Biochemist: The target is a DUF1259 domain-containing protein from Bacillaceae: MPRDIEVAVQGRPFKSETDMEIHFEAFHEDGTALNHAEIVLLPDEIPAFTLALGKNDIPISALHNHWLSAEPPIKYLHVQTVEKPESFAKRLAEALKVLRT

The starting antibody Fv is: VH: QVQLQQWGAGLLKPSETLSLTCAVYGVPFSHYIQYWIRQPPGKGLEWIGEIFSTGHKYYNPSLKSRVTISVDTSKNQFSLKLSSVTAADTAVYYCARFDFSLEGYSLLLSEIWGQGTMVTVSS VL: DIQMTQSPSSLSASVGDRVTITCRASQSISKSLNWYQQKPGKAPKLLIYAADALESGVPSRFSGSGSGTDFTLTISSLQPEDFATYYCQQDLSSPYTFGQGTKLEIK

Here is the predicted structure of the unmutated complex.
């Protein structure tokens, strides 16, 4: 189920890249992987979500726009870790709870 | 909801191969880890190994030379083989599965265990 | 391997008591710590993941805390169904390792 954020770019509805993505790759013999996710945020969600990531020991790897003139001006936050995928999934799931409210 | 049912031979002689199967019922998830864990009678839990939904497998180093975890995706089953058993391998063996699924901005988590199979290795 | 050490090994408590069980990792595991409850003859049941997050359907009297090497499971007001063995487990890296368990008994 996609995020309930209506975005316009140049006055047109924009639905591409408004969903979270999660990826696991570069598995090591100890079972760790490069885990990474992209989360779409409204600007006013950033303080609470970055605090939730910090409380769950998830480092932020990037925070940027795709579009300078999107309305609302959505941001793309990236996280990445090297650990077991389930460890990452559990902590990310907890951090994401602040966005559902 | 995901459910697990496990089966296999419960009585073995030393040097035989332990073989257990776990069937998975319920909603298919895109990301999952399937585990085997054992518990000697009256003792704690020991992780045996796992297989990730990508096919990557990881084994406890203490058992790695004797253990194989396999998947039959057509039957939605995974299995454990432990070769060259001794009395030290007597335990309840559990299969377990951890699922995670991306649902909008929620990452839904589910963990479920089989009921266990007592395996006794005798002379 | 990351060793997990629980304390105490066993404890007796009464219904209504506040109970605290601790778990120590031999090296930092961040918040990659789970708590399991196991009743006799049954498989373990996940209670707490990511050190302090309640699994769905787990009563709010259970709580977890900690990060790094020292972790705590707390039951704020013990109920009859809470008498069980509790295990901590790290899932930061393979092999996953469990604490030796804490048996919680009626007394």
């Amino acid at each position: 189920m996609p995020r309930d954020i209506e975005v316009a770019v140049q006055g047109r509805p924009f639905k591409s890249e408004t969903d979270m993505e999660i990826h696991f790759e570069a598995f090591h013999e100890d079972g760790t992987a490069l885990n990474h996710a992209e989360i779409v945020l409204l600007p006013d969600e950033i303080p609470a979500f970055t605090l939730a990531l910090g409380k769950n020991d998830i480092p932020i790897s990037a925070l940027h726009n795709h579009w300078l003139s999107a309305e609302p001006p959505i941001k793309y936050l990236h996280v990445q870790t090297v650990e077991k995928p389930e460890s990452f999934a559990k902590r990310l799931a907890e951090a994401l709870k602040v966005l559902r409210t | 909801q995901v459910q697990l049912q496990q089966w296999g031979a419960g009585l073995l002689k030393p040097s035989e191969t332990l073989s257990l199967t776990c069937a998975v019922y319920g909603v298919p998830f895109s990301h999952y880890i399937q585990y085997w864990i054992r518990q000697p009678p009256g003792k704690g839990l020991e992780w045996i190994g796992e297989i990730f939904s990508t096919g990557h497998k990881y084994y406890n180093p203490s058992l790695k030379s004797r253990v194989t975890i396999s998947v039959d995706t057509s039957k939605n089953q995974f299995s454990l083989k432990l070769s060259s058993v001794t009395a030290a391998d007597t335990a309840v063996y559990y299969c377990a599965r951890f699922d995670f699924s991306l649902e909008g901005y929620s990452l839904l988590l589910s963990e479920i265990w089989g009921q266990g199979t007592m395996v006794t290795v005798s002379s | 391997d990351i060793q997990m050490t629980q304390s105490p090994s066993s404890l007796s408590a009464s219904v209504g008591d506040r109970v605290t069980i601790t778990c120590r990792a031999s090296q930092s595991i961040s918040k990659s710590l789970n708590w399991y409850q196991q009743k006799p003859g049954k498989a373990p049941k996940l209670l707490i993941y990511a050190a302090d997050a309640l699994e769905s359907g787990v009563p709010s009297r259970f709580s977890g805390s900690g990060s790094g090497t020292d972790f705590t499971l707390t039951i704020s007001s013990l109920q009859p169904e809470d008498f069980a063995t509790y295990y901590c487990q790290q899932d930061l890296s393979s092999p996953y390792t469990f604490g030796q368990g804490t048996k919680l008994e009626i007394k």

Structural biologist: All structures here are computed, and every verdict on binding is a prediction drawn from them rather than a measurement.

Biochemist: With each chain numbered sequentially, heavy-chain Y105 lies against target R3, M20 and L99, and light-chain L92 makes a backbone hydrogen bond to target K84. How do Y105L and L92R together affect complex formation?

Structural biologist: It is predicted to be favoured, so this variant becomes the running best. L105 keeps those neighbours and adds target T101. R92 forms a salt bridge with target E83, though near the like-charged R91. Either substitution could be responsible.

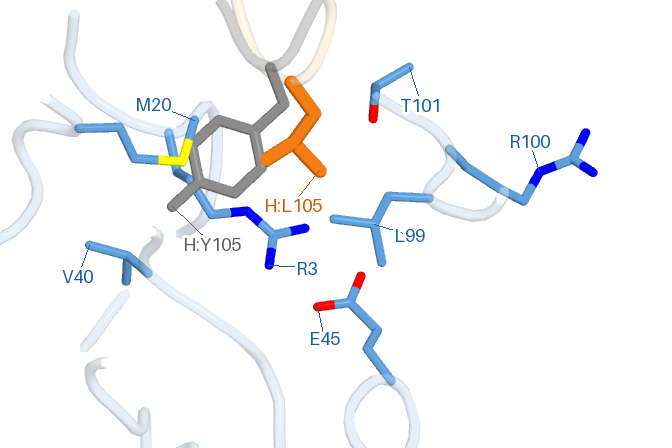
Heavy-chain Y105L near target R3, M20, L99 and T101, with the old side chain gray, the new one orange and target residues blue. Only one of the repeated predictions is pictured each time, with dashes for its possible hydrogen bonds; the discussion ignores those that don't recur across predictions.

Biochemist: Heavy-chain Y58 rests on target E29 and G31, and heavy-chain F100 on target F24 and A89. Does the Y58L, F100L variant bind more tightly than the running best?

Structural biologist: No, less tightly, by prediction. L58 retains only G31 and L100 only F24, and heavy-chain E50 loses its salt bridge to target K84. The leucines probably cover less surface than the rings.

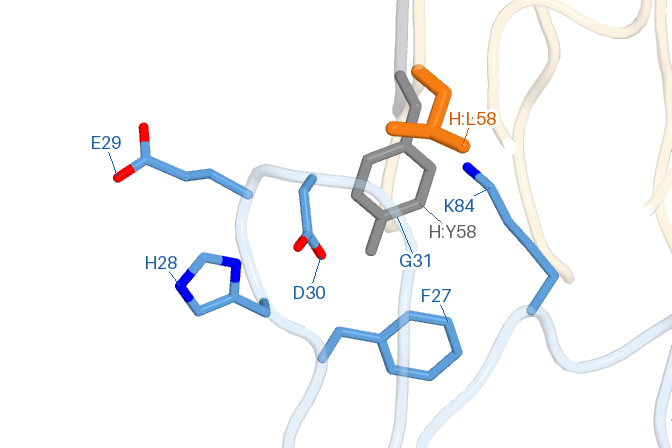
Heavy-chain Y58L beside target E29, D30 and G31.

Biochemist: Heavy-chain H31 touches target F24, and light-chain S32 hydrogen-bonds to target S87. Do H31Q and S32N weaken the interaction?

Structural biologist: Yes, the modelled interaction weakens. Both contacts survive, but light-chain A50 leaves target K90 and R91, and heavy-chain Y35 loses its hydrogen bond to target E86. The larger asparagine may crowd its surroundings, or glutamine may suit F24 less than a ring does.

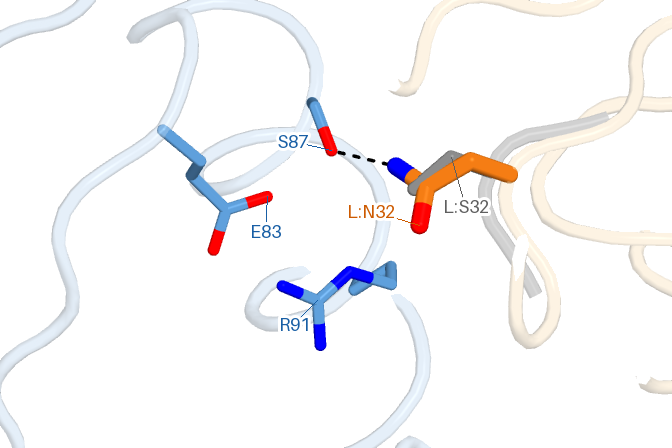
Light-chain S32N with target E83, S87 and R91.

Biochemist: Heavy-chain I33 contacts target E86, and heavy-chain L105 contacts target R3, M20, L99 and T101. Up, down or flat after I33V and L105Y?

Structural biologist: Flat, in the prediction, so the running best stands. V33 still reaches E86, and the restored tyrosine meets target R3, L99 and R100. Unless the two effects cancel, position 105 accepts either large side chain.

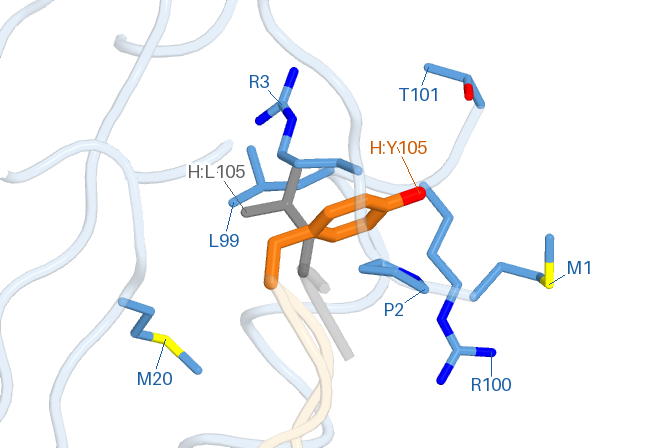
Heavy-chain L105Y among target R3, M20, L99 and R100.

Biochemist: Heavy-chain F52, in CDR-H2, sits against target F27 and P85. If F52Y were the only difference, would binding remain the same?

Structural biologist: Yes, it is expected to stay about the same. The ring keeps both partners, and its hydroxyl adds hydrogen bonds to target K84 and E86. These may only repay the cost of stripping water from the polar groups.

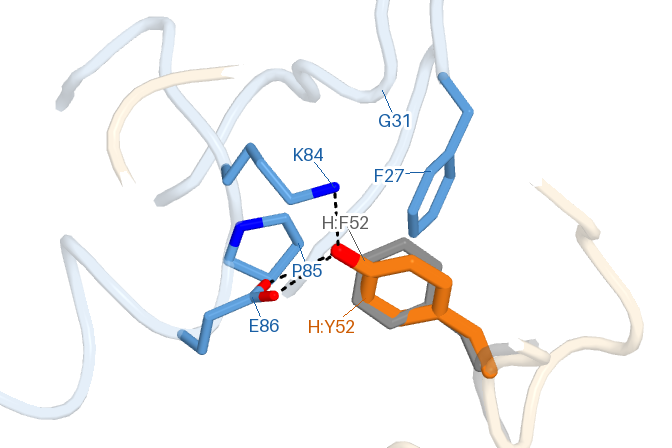
Heavy-chain F52Y with target F27, K84, P85 and E86.

Biochemist: Light-chain A53, in CDR-L2, touches target E94. Does the A53N variant lose or gain affinity?

Structural biologist: It loses predicted affinity. N53 still touches E94 but gains no hydrogen bond, while light-chain A50 slips off target R91 and the bond from heavy-chain Y35 to target E86 disappears. A small side chain may let this loop sit closer to the helix.

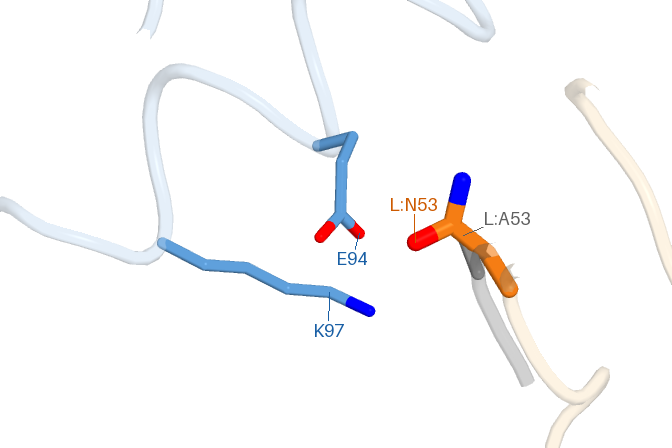
Light-chain A53N next to target E94 and K97.

Biochemist: Light-chain R92 pairs with target E83 and lies near target R91. What does R92M do to complex formation?

Structural biologist: It is predicted to be essentially unaffected, and arginine stays. Methionine only grazes target K84 and S87. Losing the salt bridge may be offset by relief from repulsion with R91.

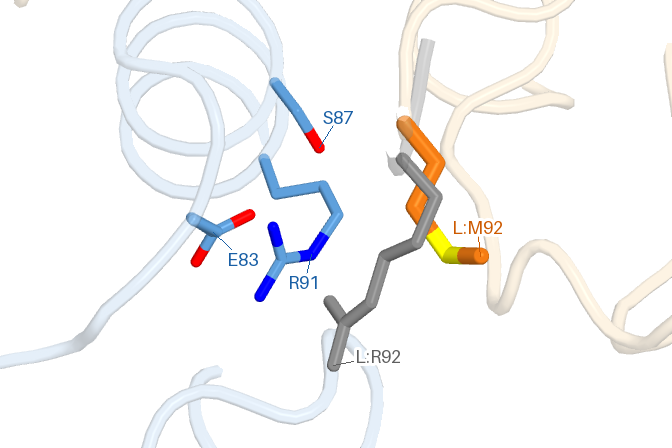
Light-chain R92M with target E83, S87 and R91.

Biochemist: Back to heavy-chain F52, on target F27 and P85. Does the F52V variant bind more tightly?

Structural biologist: No, about as tightly in the model. Valine holds F27 and gives up P85, while light-chain R92 gains a backbone hydrogen bond to target K84. A ring seems dispensable at 52, though phenylalanine is carried forward.

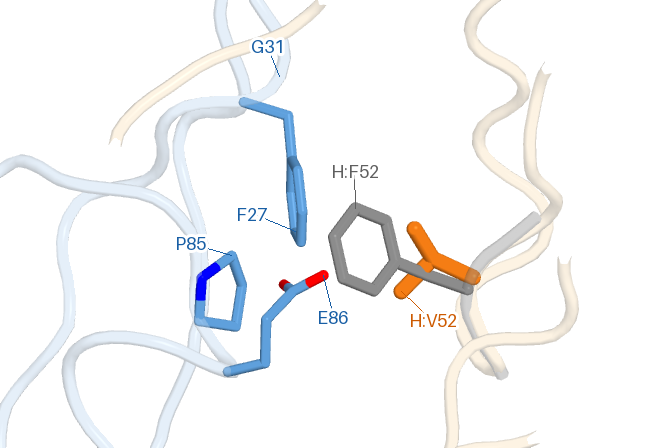
Heavy-chain F52V near target F27 and P85.

Biochemist: Light-chain Y49, a framework residue, lies on target K90 and hydrogen-bonds to target K97, while light-chain R92 pairs with target E83. Do Y49I and R92E weaken the interaction?

Structural biologist: Yes, a weaker interaction is predicted. I49 keeps K90 but cannot bond to K97, and E92 only brushes target K84. Since methionine is tolerated at 92, the missing salt bridge is an unlikely explanation by itself. An acid near E83, or the loss of the tyrosine, may matter more.

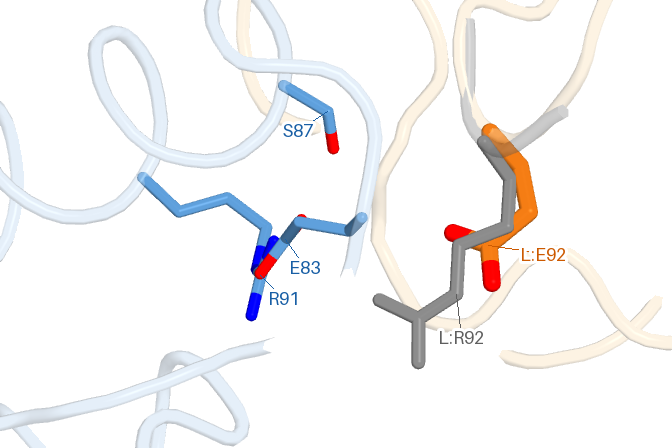
Light-chain R92E with target E83, S87 and R91.

Biochemist: Heavy-chain Y35 hydrogen-bonds to target E86, and heavy-chain L109 lies against target K90 and A93. Up, down or flat after Y35W and L109G?

Structural biologist: Down, and the predicted drop is large. W35 hardly reaches E86, and G109 has no stable contact. Heavy-chain L102 also loses target M20 and E21, and heavy-chain L107 loses target L92. Glycine may leave a cavity and loosen CDR-H3, but the bulky tryptophan could share the blame.

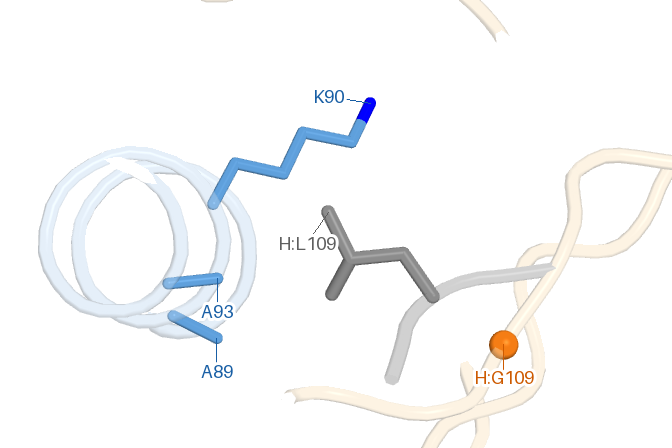
Heavy-chain L109G facing target A89, K90 and A93.

Biochemist: Light-chain N34 makes only glancing contact with target K90. With N34L alone, would binding remain the same?

Structural biologist: No, it is predicted to decrease. Leucine does pack against K90, but light-chain A50 loses that lysine and light-chain D91 loses its packing on target S87. Asparagine hydrogen-bonds to K90 in several variants, so the lysine's charged tip probably prefers a polar neighbour.

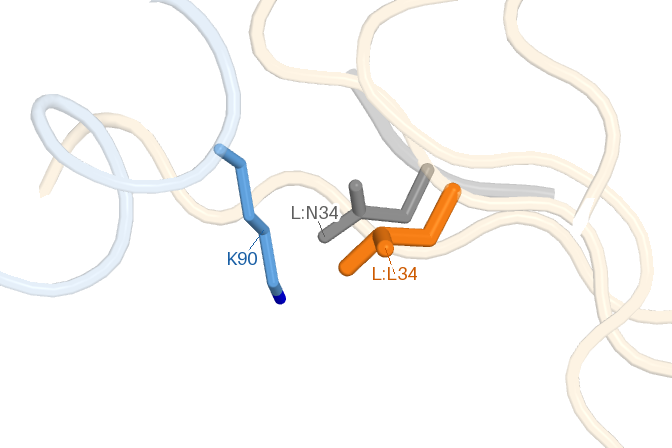
Light-chain N34L beside target K90.

Biochemist: Heavy-chain I33 touches target E86, and heavy-chain Y58 covers target E29 and G31. Is affinity lost or gained with I33D and Y58S?

Structural biologist: Neither, according to the prediction, so they are not kept. D33 forms a salt bridge with target K84 but sits near the like-charged E86. S58 touches target D30, heavy-chain K64 pairs with target E29, and light-chain R92 loses its bridge to target E83. Gains and losses plausibly balance.

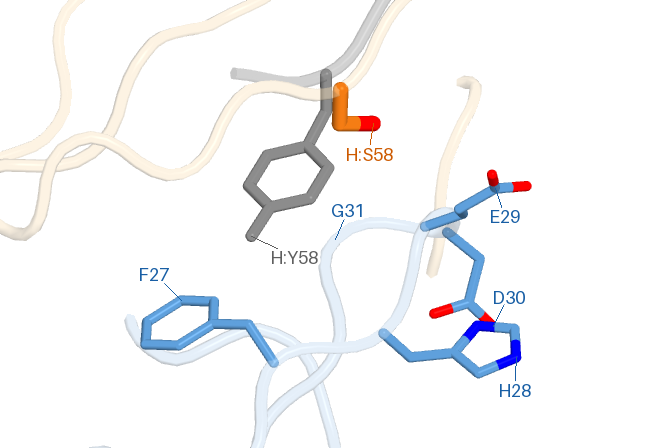
Heavy-chain Y58S near target E29, D30 and G31.

Biochemist: Heavy-chain L107, in CDR-H3, rests on target A89, L92 and A93. How does L107I affect complex formation?

Structural biologist: It is predicted to be favoured, making this the running best. Isoleucine keeps L92 and A93 and trades A89 for target L96. Light-chain R92 and S94 also gain backbone hydrogen bonds to target K84 and D30, respectively. Branching nearer the backbone probably fits this hydrophobic helix face better.

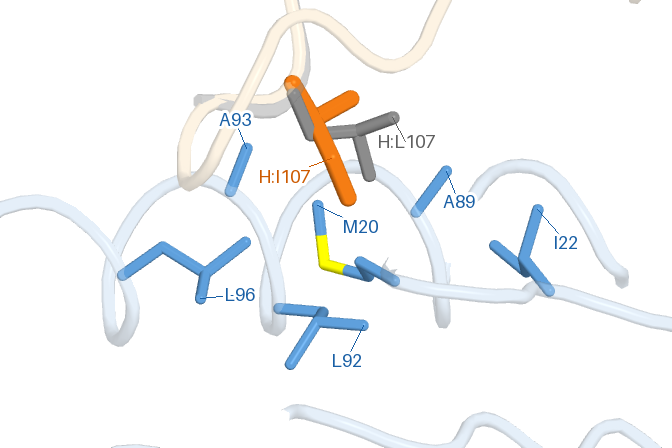
Heavy-chain L107I among target A89, L92, A93 and L96.

Biochemist: Heavy-chain G104 skims target M1, P2 and M20, and heavy-chain L109 contacts target K90 and A93. Does the G104L, L109F variant bind more tightly?

Structural biologist: No, it is predicted to bind far less tightly. L104 meets target R3, and F109 keeps both partners, so the contacts don't explain the size of the drop. The loop may need glycine's backbone freedom, or phenylalanine may be too bulky.

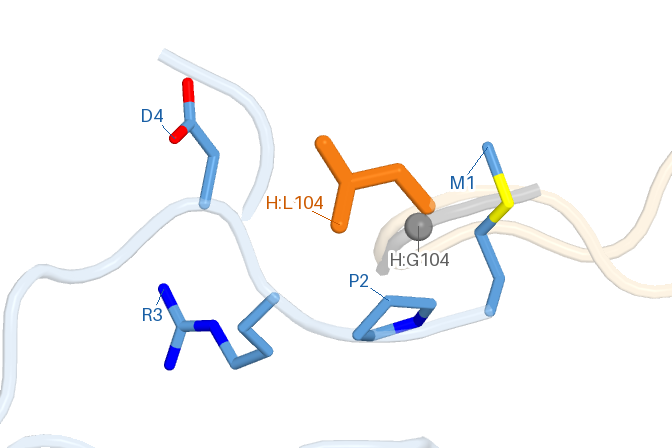
Heavy-chain G104L by target M1, P2 and R3.

Biochemist: Heavy-chain F100 lies on target F24 and A89. Light-chain R92 has its salt bridge to target E83 and backbone bond to target K84. Do F100A and R92H weaken the interaction?

Structural biologist: Yes, the computed interaction is weaker. A100 loses F24 and scarcely reaches A89, and H92 just grazes K84. Both variants lacking F100 fare worse, which suggests its ring matters, although neither changes it alone.

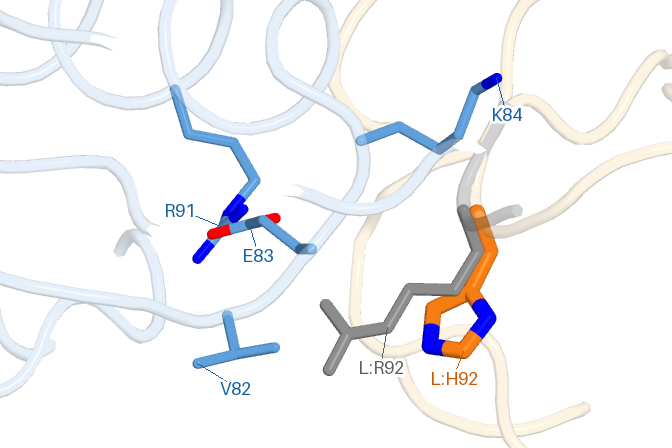
Light-chain R92H with target E83, K84 and R91.

Biochemist: Heavy-chain H31 now touches target I22 and F24, while heavy-chain S101 has no lasting target contact. Up, down or flat after H31Y and S101G?

Structural biologist: Up, in the prediction, and both are kept. Y31 meets the same two residues, and G101 still has no steady partner. The larger ring may cover this hydrophobic strand better, or glycine may help CDR-H3 settle; their effects can't be separated.

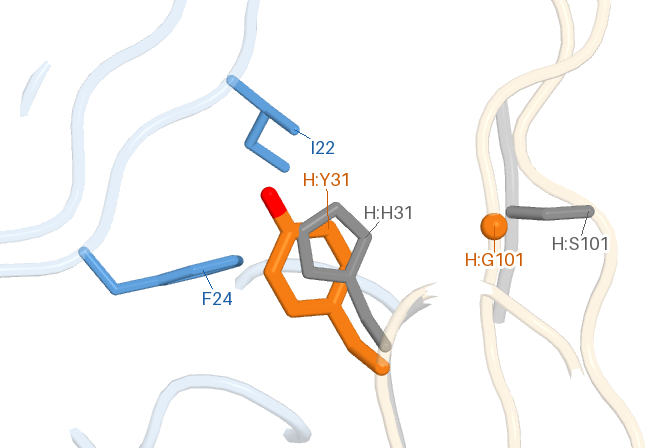
Heavy-chain H31Y and S101G, with target I22 and F24.

Biochemist: Which design is best overall?

Structural biologist: That variant, which carries heavy-chain H31Y, S101G, Y105L and L107I with light-chain L92R. It is predicted to bind far better than the start, and its interface is modelled with confidence: VH: QVQLQQWGAGLLKPSETLSLTCAVYGVPFSYYIQYWIRQPPGKGLEWIGEIFSTGHKYYNPSLKSRVTISVDTSKNQFSLKLSSVTAADTAVYYCARFDFGLEGLSILLSEIWGQGTMVTVSS VL: DIQMTQSPSSLSASVGDRVTITCRASQSISKSLNWYQQKPGKAPKLLIYAADALESGVPSRFSGSGSGTDFTLTISSLQPEDFATYYCQQDRSSPYTFGQGTKLEIK

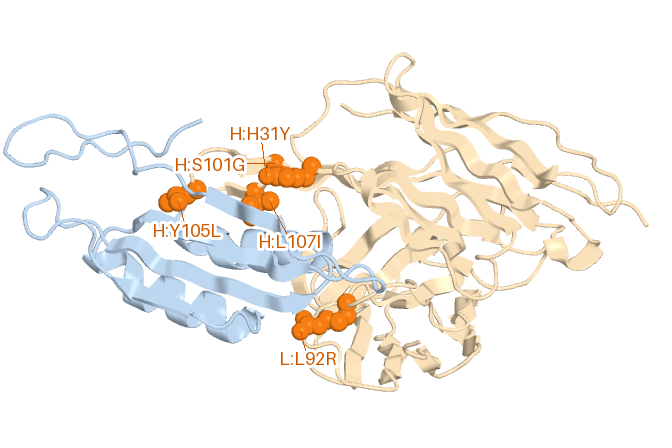
The whole final complex, with the target pale blue, the binder pale orange and side chains that differ from the start as orange spheres.

Biochemist: What does this target want from a binder?

Structural biologist: The predictions favour hydrophobic heavy-chain residues over the target's strands and helix face: rings at 31 and 100 against F24, isoleucine at 107 against L92, A93 and L96, and leucine at 109 against K90 and A93. Only the isoleucine's advantage is shown by a single substitution.

Alongside that patch, the target's charges meet polar partners. Target K84 pairs with heavy-chain E50, target E86 bonds to light-chain Y96, and target K90 pairs with light-chain D91. Asparagine is favoured over leucine at light-chain 34, and alanine over asparagine at light-chain 53. Heavy-chain 33, 52 and 105 look more forgiving, and light-chain 92 accepts arginine or methionine.

The predictions argue most strongly against the pairs that replace heavy-chain L109 along with Y35 or G104, and also against shrinking heavy-chain F100. Extra hydrogen bonds or salt bridges do not by themselves ensure better predicted binding.